# Designing a Minibinder Against an Enterobacterales Periplasmic Protein

The surface our binder covers is a stretch of helix and the loops beside it, where charged and polar side chains surround an exposed isoleucine and a tyrosine. It belongs to a periplasmic protein from Enterobacterales, and our sequence may be just one domain of that protein. Every structure and binding outcome here comes from computation rather than experiment.

Here is the target: MWHTLLNWPWGTVWSAVSALGSIVTVTLGFWAMNVWRRQEALKAKMALKMAVADYSNALSQLPLSLSRNVRIEKRAELRELNHKLNAVNNAFLICEHMLEKYPRVNSGCRSLSVAHKEYIRMRDNSIQAKYICHNILSEQFVFK

And here is our starting minibinder, 72 residues long: PEELIRRVKRNYSNLSRMADEKGDPEAKRLLEKVGEEGIKKIKENPEDAEEIYALVIKGFDSLLKEIALKHQ

Computed backbone of the complex, before any changes:
Amino acid sequence: MWHTLLNWPWGTVWSAVSALGSIVTVTLGFWAMNVWRRQEALKAKMALKMAVADYSNALSQLPLSLSRNVRIEKRAELRELNHKLNAVNNAFLICEHMLEKYPRVNSGCRSLSVAHKEYIRMRDNSIQAKYICHNILSEQFVFK
Amino acid sequence: PEELIRRVKRNYSNLSRMADEKGDPEAKRLLEKVGEEGIKKIKENPEDAEEIYALVIKGFDSLLKEIALKHQ
């Protein structure tokens, strides 16, 4: 018993401990990469939701229909609305693959540009664009 | 005037779908009533079509806001 304990392969034990330490280190590294990717996905989705909300708020402060005279009068507000749509489109491009489970959000972001153009060009009222914004904002896609 | 009727029908279709998804049959009934009366009056009074259309889309906008707030 005593000789067996004294002749214990301490070199093998130390190698096993070192191997486990290396495995734990690699595992923690992969875990940290996954946490970082998950955090970046949340940031991207939040930015999209905020951009759509900002666009929707600006749209609600504009007339339901545009006329030639109203377009001239509201020129600065309509330019700002167009900038807010560009922000939605940029945030959407960042999120594209992250929205595969949320087809209504994906299709809504694509359709919003069309509805916006129809409104600005006096071919439609703003109800279609407002409807699309509501559909996007009512989806729970950021934390799921 | 036919263009205005087409826009009313499109808005009705989308808002009616929204009301169905939220389970709000009273909102759907009101949307139908506003839309049908609006289209009827536009057809009967083409000279006032733009004014009638403006009232219809104001009604639809109010119903959209109501559905959105009620079912937040």
């Amino acid at each position: 018993m005593w000789h067996t304990l004294l002749n214990w392969p301490w070199g093998t034990v130390w190698s096993a401990v070192s191997a486990l330490g290396s495995i734990v280190t690699v595992t923690l590294g992969f875990w940290a990469m996954n946490v970082w990717r998950r955090q970046e996905a949340l940031k991207a989705k939040m930015a999209l939701k905020m951009a759509v909300a900002d666009y929707s708020n600006a749209l609600s402060q504009l007339p339901l229909s545009l006329s030639r005279n109203v377009r001239i009068e509201k020129r600065a507000e309509l330019r700002e609305l167009n900038h807010k749509l560009n922000a939605v489109n940029n945030a959407f491009l960042i999120c594209e693959h992250m929205l595969e489970k949320y087809p209504r959000v994906n299709s809504g972001c694509r359709s919003l540009s069309v509805a916006h153009k129809e409104y600005i060009r006096m071919r439609d009222n703003s109800i279609q664009a407002k409807y699309i914004c509501h559909n996007i904002l009512s989806e729970q896609f950021v934390f799921k | 005037p036919e263009e205005l009727i087409r826009r009313v029908k499109r808005n009705y279709s989308n808002l009616s779908r929204m009301a169905d998804e939220k389970g709000d049959p009273e909102a759907k009934r009101l949307l139908e009533k506003v839309g049908e009366e609006g289209i009827k009056k536009i057809k009967e009074n083409p000279e006032d079509a733009e004014e009638i259309y403006a009232l219809v889309i104001k009604g639809f906008d109010s119903l959209l806001k109501e559905i959105a707030l009620k079912h937040q």

The binder meets the target with helices 1 and 3. Each trial makes one or two replacements in the parent sequence, meaning the best design so far, and is compared with it.

## Trial 1: R7K and K43E

We begin with R7K and K43E, and predicted affinity for the target is about the same. Lysine preserves the hydrogen bond that the binder's Arg7, on helix 1, makes to the backbone of target Arg123. Position 43, on helix 2, has no lasting target contact with either side chain. The parent sequence stays.

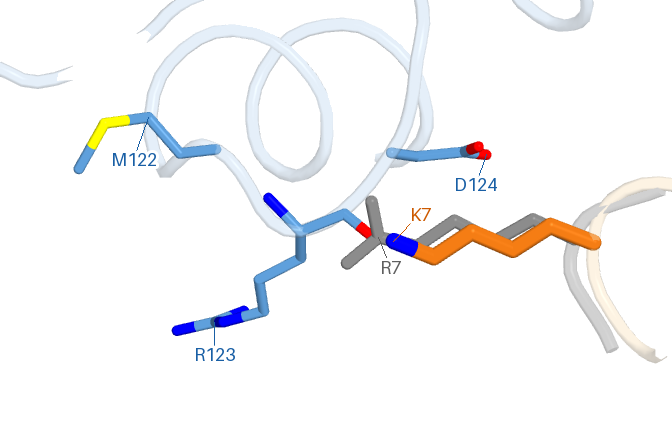
R7K beside target Met122, Arg123 and Asp124, with the old side chain in gray, the new one in orange and target residues in blue. The close-ups each come from a single predicted structure, whose polar contacts are dashed; only those that persist from model to model count as bonds in the text.

## Trial 2: S13G

The predicted binding outcome for S13G, set against the parent sequence, is a gain. Neither serine nor glycine at this helix 1 position holds a contact with the target, but the binder's Phe60 now rests against target Ile127. A subtle shift in fit is possible, though the contacts don't establish the cause. We carry S13G forward.

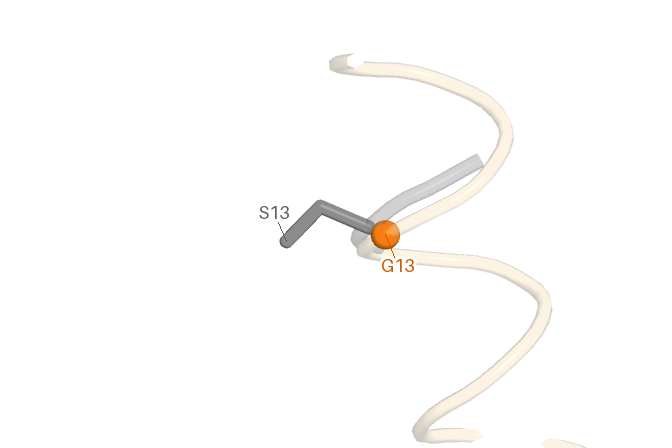
S13G, with no target residue close enough to draw.

## Trial 3: E3N and R10M

With E3N and R10M, the binder is expected to bind far less tightly. It can no longer be placed reliably on the target. Both positions lie on helix 1, where Glu3 only grazes target Arg123 and Arg10 forms a salt bridge with target Asp124. Losing that charge pair is the likelier cause, but two things change at once. We keep the parent sequence.

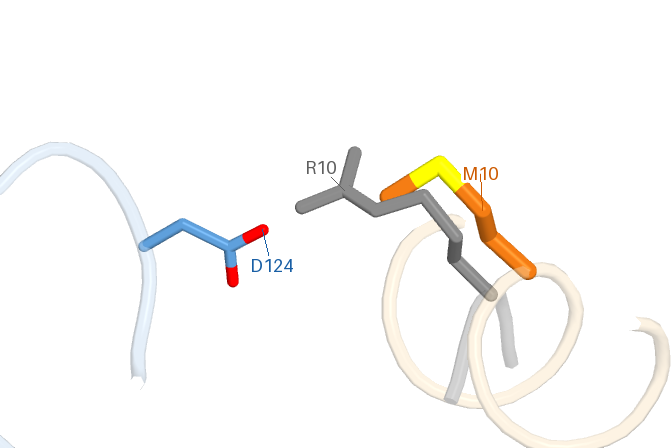
R10M beside target Asp124.

## Trial 4: R7K and R17Y

Next come R7K and R17Y, and predicted affinity falls sharply. Lys7 keeps the backbone hydrogen bond but loses arginine's packing against target Arg123 and Asp124. Further along helix 1, Tyr17 only brushes target Tyr131, to which Arg17 donates a hydrogen bond. The binder's Asn11 also loses its bond to target Asn125, and Phe60 leaves target Ile127.

Lysine's earlier showing points toward R17Y, but the parent sequence has changed since then, so we can't assign blame. Neither replacement is kept.

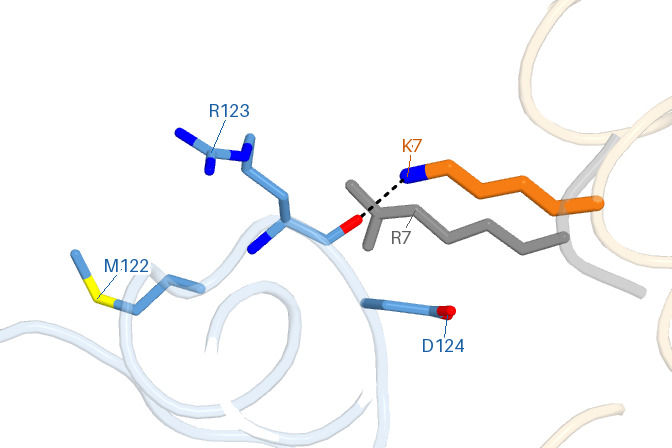
R7K beside target Met122, Arg123 and Asp124.

## Trial 5: R10Y

For R10Y, the predicted outcome is a large loss. No dependable binding arrangement emerges. This time the binder's Arg10 changes alone, and since tyrosine offers no positive charge to target Asp124, we can infer that the salt bridge matters. We set it aside.

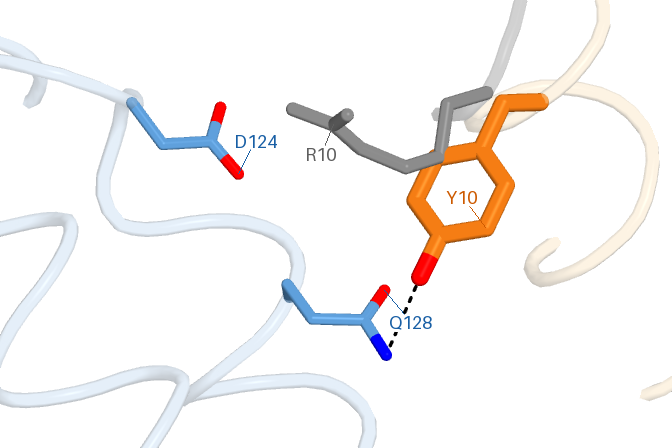
R10Y beside target Asp124 and Gln128.

## Trial 6: N11L

With N11L, we expect much weaker binding. The binder's Asn11, on helix 1, both lies against target Ile127 and hydrogen-bonds to target Asn125. Leucine manages only the packing. The binder's Tyr53 also loses its bond to Asn125, Arg7 leaves target Asp124, and Leu15 leaves Ile127, although Asp61 gains contact there. The amide seems to organize a polar network that a greasy side chain can't sustain, so Asn11 stays.

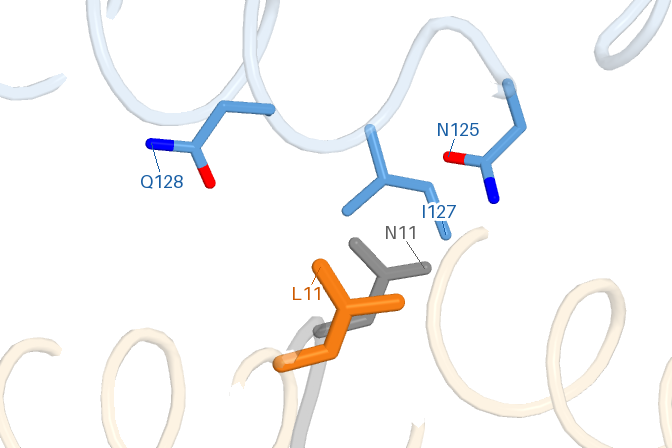
N11L beside target Asn125, Ile127 and Gln128.

## Trial 7: A54Q and F60L

Now we try A54Q and F60L, and predicted affinity improves. Both sit on helix 3. Where alanine makes no lasting contact, the longer, polar Gln54 reaches target Ser65 with a hydrogen bond. Leu60 only skims target Ile127, giving up phenylalanine's packing, while the binder's Asp61 settles against that isoleucine. The new bond is an attractive explanation, but neither replacement is tested alone. Both join S13G in the parent sequence.

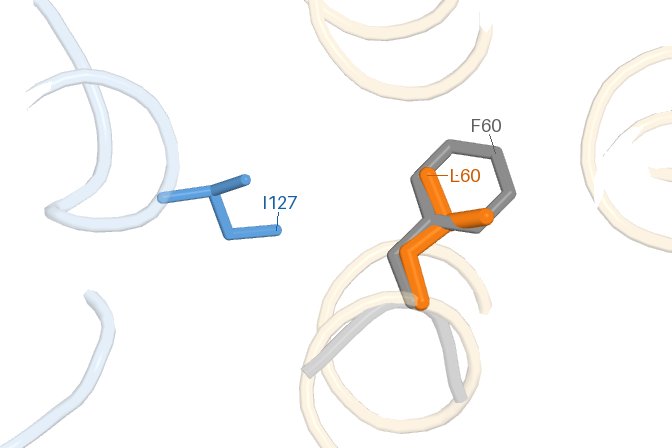
F60L beside target Ile127.

## Trial 8: L64I

Compared with this new parent sequence, L64I brings a large predicted loss. The binder's Leu64, on helix 3, lies against target Lys130, while isoleucine hardly reaches it. The binder's Arg7 also loses packing with target Arg123, and Asp61 with target Ile127. Isoleucine is just as hydrophobic but branches nearer the backbone, so shape probably matters here. We keep leucine.

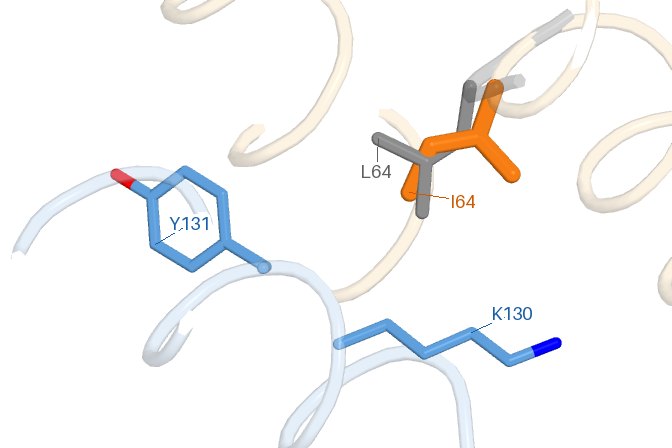
L64I beside target Lys130 and Tyr131.

## Trial 9: R10M and R17Q

With R10M and R17Q, binding is expected to be far weaker. Neither new side chain holds a target contact. The salt bridge to target Asp124 disappears, as does the binder's Arg7 packing there. Arg17 by now only grazes target Tyr131, so position 10 is the stronger suspect, consistent with R10Y. We discard the pair.

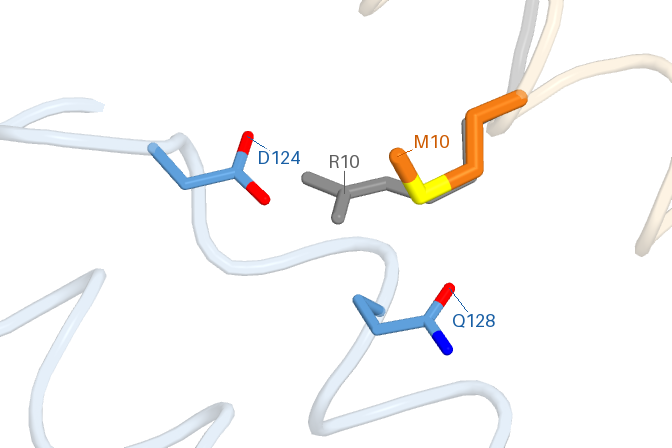
R10M beside target Asp124 and Gln128.

## Trial 10: R7Y

We turn to R7Y, and predicted affinity drops steeply. The model finds no trustworthy placement for the binder. Its Arg7 bonds to the backbone of target Arg123 and lies along that residue and Asp124. Lysine can keep that bond, so the site probably suits a long, flexible, positive donor better than a rigid ring. Arg7 stays.

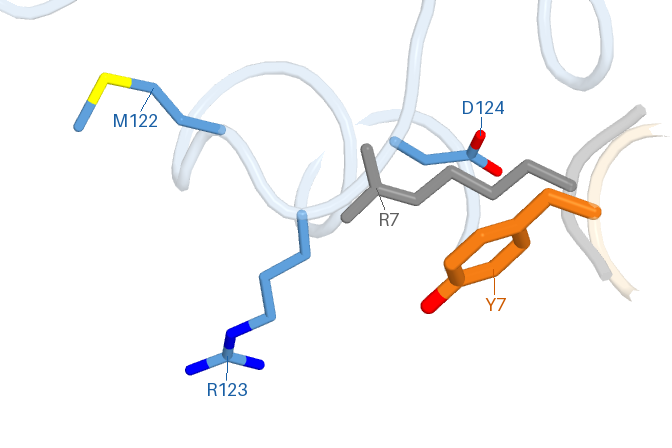
R7Y beside target Met122, Arg123 and Asp124.

## Trial 11: N14A and Y53N

The predicted result for N14A with Y53N is a heavy loss. On helix 1, Ala14 still touches target Tyr131 but gives up asparagine's hydrogen bond to target Gln128. On helix 3, the shorter Asn53 loses tyrosine's bond to target Asn125. The binder's Gln54 also lets go of target Ser65, and Asp61 of target Ile127, while Arg10 picks up packing with Gln128. Either replacement could be responsible, and we keep neither.

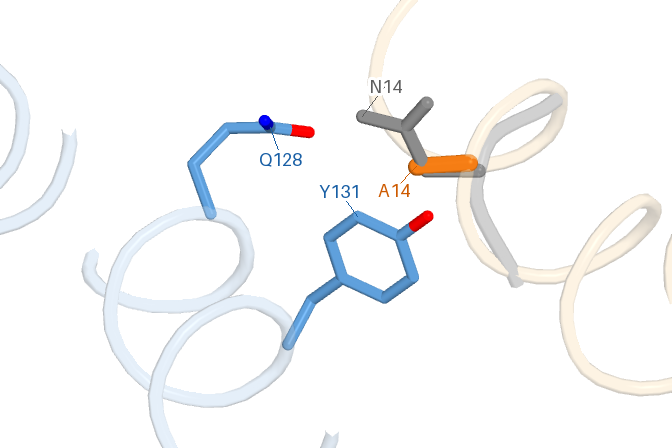
N14A beside target Gln128 and Tyr131.

## Trial 12: L64E

With L64E, the binder is expected to hold on far less tightly. Its position on the target becomes uncertain. You might imagine glutamate pairing with target Lys130, but the binder's Asp61 already does that. Taken with L64I, this suggests that the binder's Leu64 supplies a well-shaped nonpolar surface for the lysine's hydrocarbon stem. It stays.

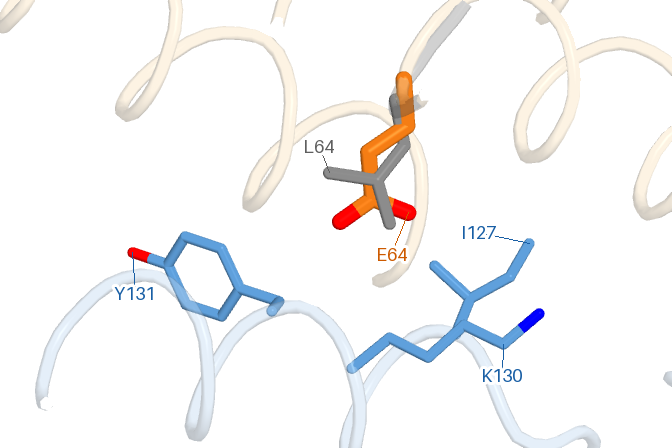
L64E laid onto the earlier design's pose, beside target Ile127, Lys130 and Tyr131.

## Trial 13: K22Q

Next is K22Q, and predicted affinity worsens. The binder's Lys22, on helix 1, lightly touches target His134 and Ser138, while glutamine brushes only His134. Such faint contacts don't really explain the loss. We retain lysine.

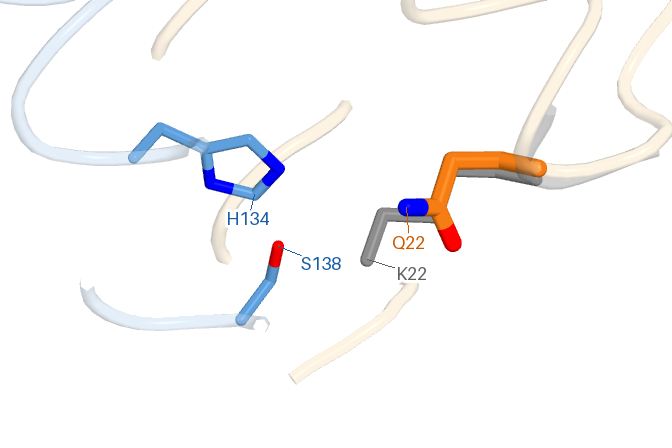
K22Q beside target His134 and Ser138.

## Trial 14: D61Y

Against the parent sequence, D61Y is a large predicted loss. No reliable complex is modelled. The binder's Asp61, on helix 3, fits against target Leu64 and Ile127 and forms a salt bridge with target Lys130. Tyrosine removes the charge and adds bulk, and either could be the trouble. We leave it behind.

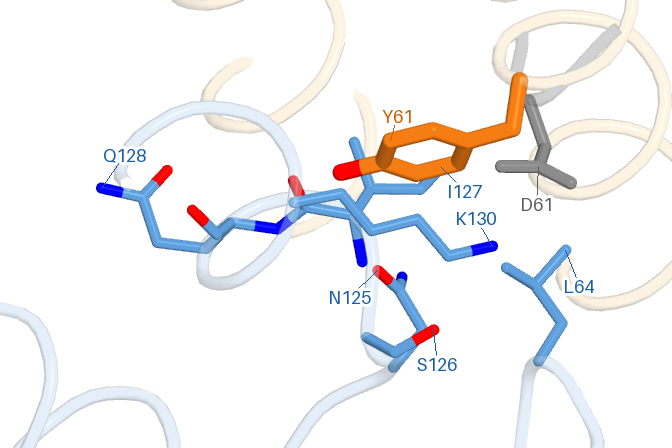
D61Y laid onto the earlier design's pose, beside target Leu64, Asn125, Ser126, Ile127, Gln128 and Lys130.

## Trial 15: D61W

With D61W, we expect much looser binding. Again the binder has no convincing placement. Tryptophan is larger still and equally unable to form the salt bridge with target Lys130. The two aromatics together suggest that this spot prefers a small acid, and Asp61 remains.

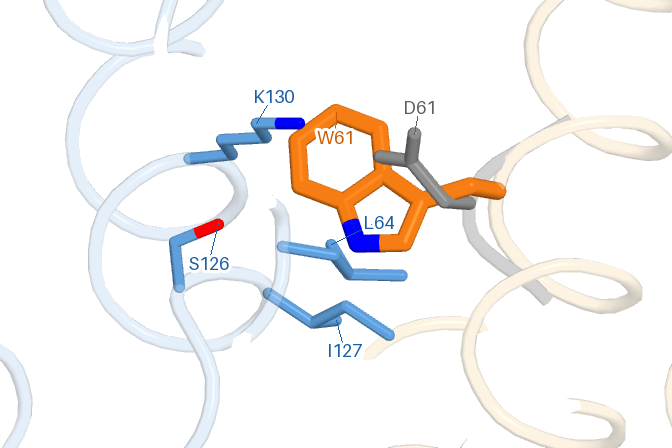
D61W laid onto the earlier design's pose, beside target Leu64, Ser126, Ile127 and Lys130.

## Trial 16: N11L and Q54N

We combine N11L with Q54N, and predicted affinity is far lower. The docking is too uncertain for us to read new contacts. Leucine can't make the binder's Asn11 bond to target Asn125, and Asn54 may be too short to reach target Ser65. Since N11L alone is already costly, we learn little about Q54N. Neither is kept.

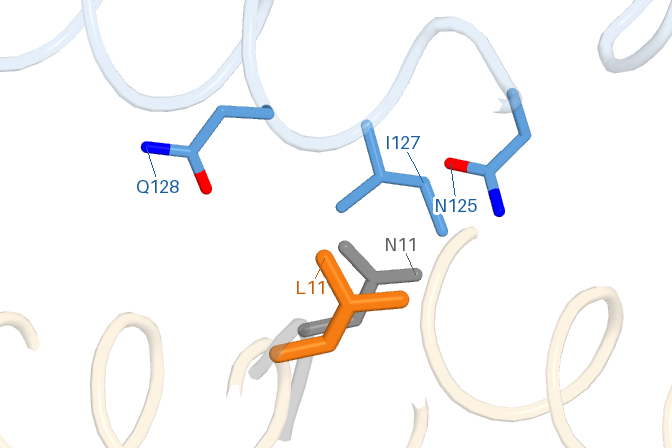
N11L beside target Asn125, Ile127 and Gln128.

## Trial 17: N14D

The predicted outcome for N14D is a wash. The binder's Asp14, similar in shape to asparagine, still sits against target Tyr131 but loses the hydrogen bond to target Gln128. That bond therefore looks dispensable, which shifts suspicion in trial 11 toward Y53N, although alanine is never tested alone. The parent sequence stands.

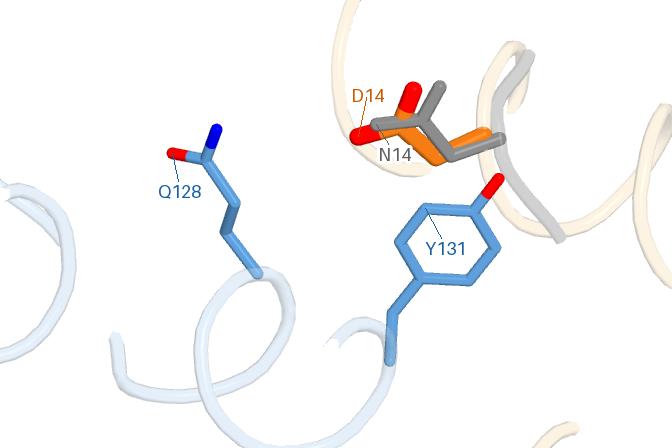
N14D beside target Gln128 and Tyr131.

## Trial 18: E3Q

With E3Q, the binder is expected to bind about as tightly. Glutamate and glutamine both just skim target Arg123, so the charge at binder position 3 seems to add little. That fits our suspicion of R10M in trial 3. We keep the parent sequence.

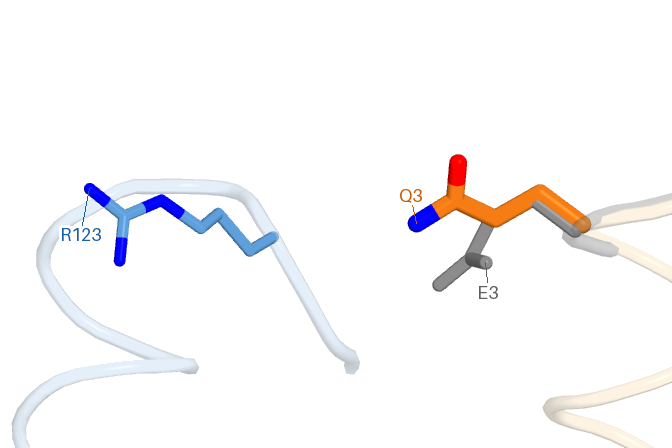
E3Q beside target Arg123.

## Trial 19: N11M and K22H

Here we have N11M and K22H, and predicted affinity declines sharply. Met11, like leucine, touches target Ile127 but can't replace the bond to target Asn125. His22 gains a hydrogen bond to target His134. Meanwhile the binder's Arg7 loses packing with target Arg123 and Asp124, Leu15 leaves Ile127, and Lys65 comes close to the like-charged target Lys130. The resemblance to N11L implicates position 11, without clearing K22H. We keep neither.

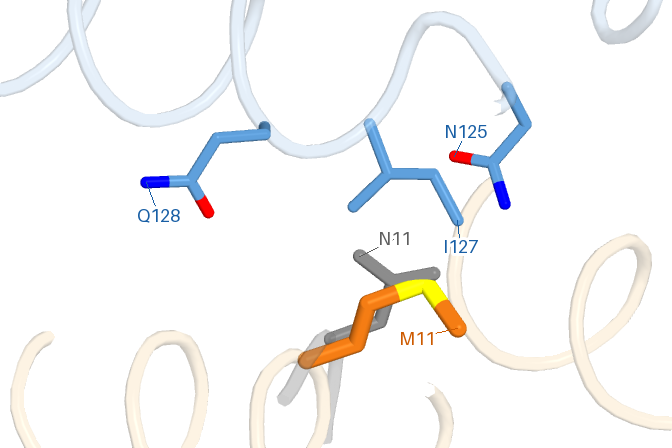
N11M beside target Asn125, Ile127 and Gln128.

## The design with S13G, A54Q and F60L

Our best design overall comes from trial 7. It has a confidently modelled interface and is predicted to bind far better than the starting design.

Here is its sequence: PEELIRRVKRNYGNLSRMADEKGDPEAKRLLEKVGEEGIKKIKENPEDAEEIYQLVIKGLDSLLKEIALKHQ

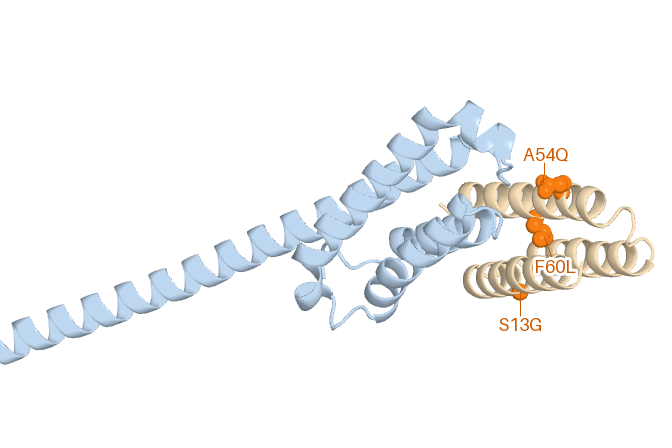
The whole final complex, with the target in pale blue, the binder in pale orange, and the side chains changed by S13G, A54Q and F60L as orange spheres.

So what does this target want? At its loop from Arg123 to Asn125, the predictions favor precise polar partners from the binder: a long, positive donor at position 7, arginine at 10 for the salt bridge, asparagine at 11, and probably tyrosine at 53. At target Lys130, they favor a small acid at binder position 61 and leucine at 64.

Around these, the binder's Leu15, Met18 and Ile57 cover a patch that includes target Ile127 and Tyr131, and its Glu21 pairs with target Arg104, though no trial tests those positions. The predictions also favor Gly13, Lys22, and Gln54 together with Leu60, while binder positions 3 and 14 accept close chemical relatives.

What they disfavor is aromatic rings at binder positions 7, 10 and 61, hydrophobic stand-ins for Asn11, and either early branching or negative charge at 64.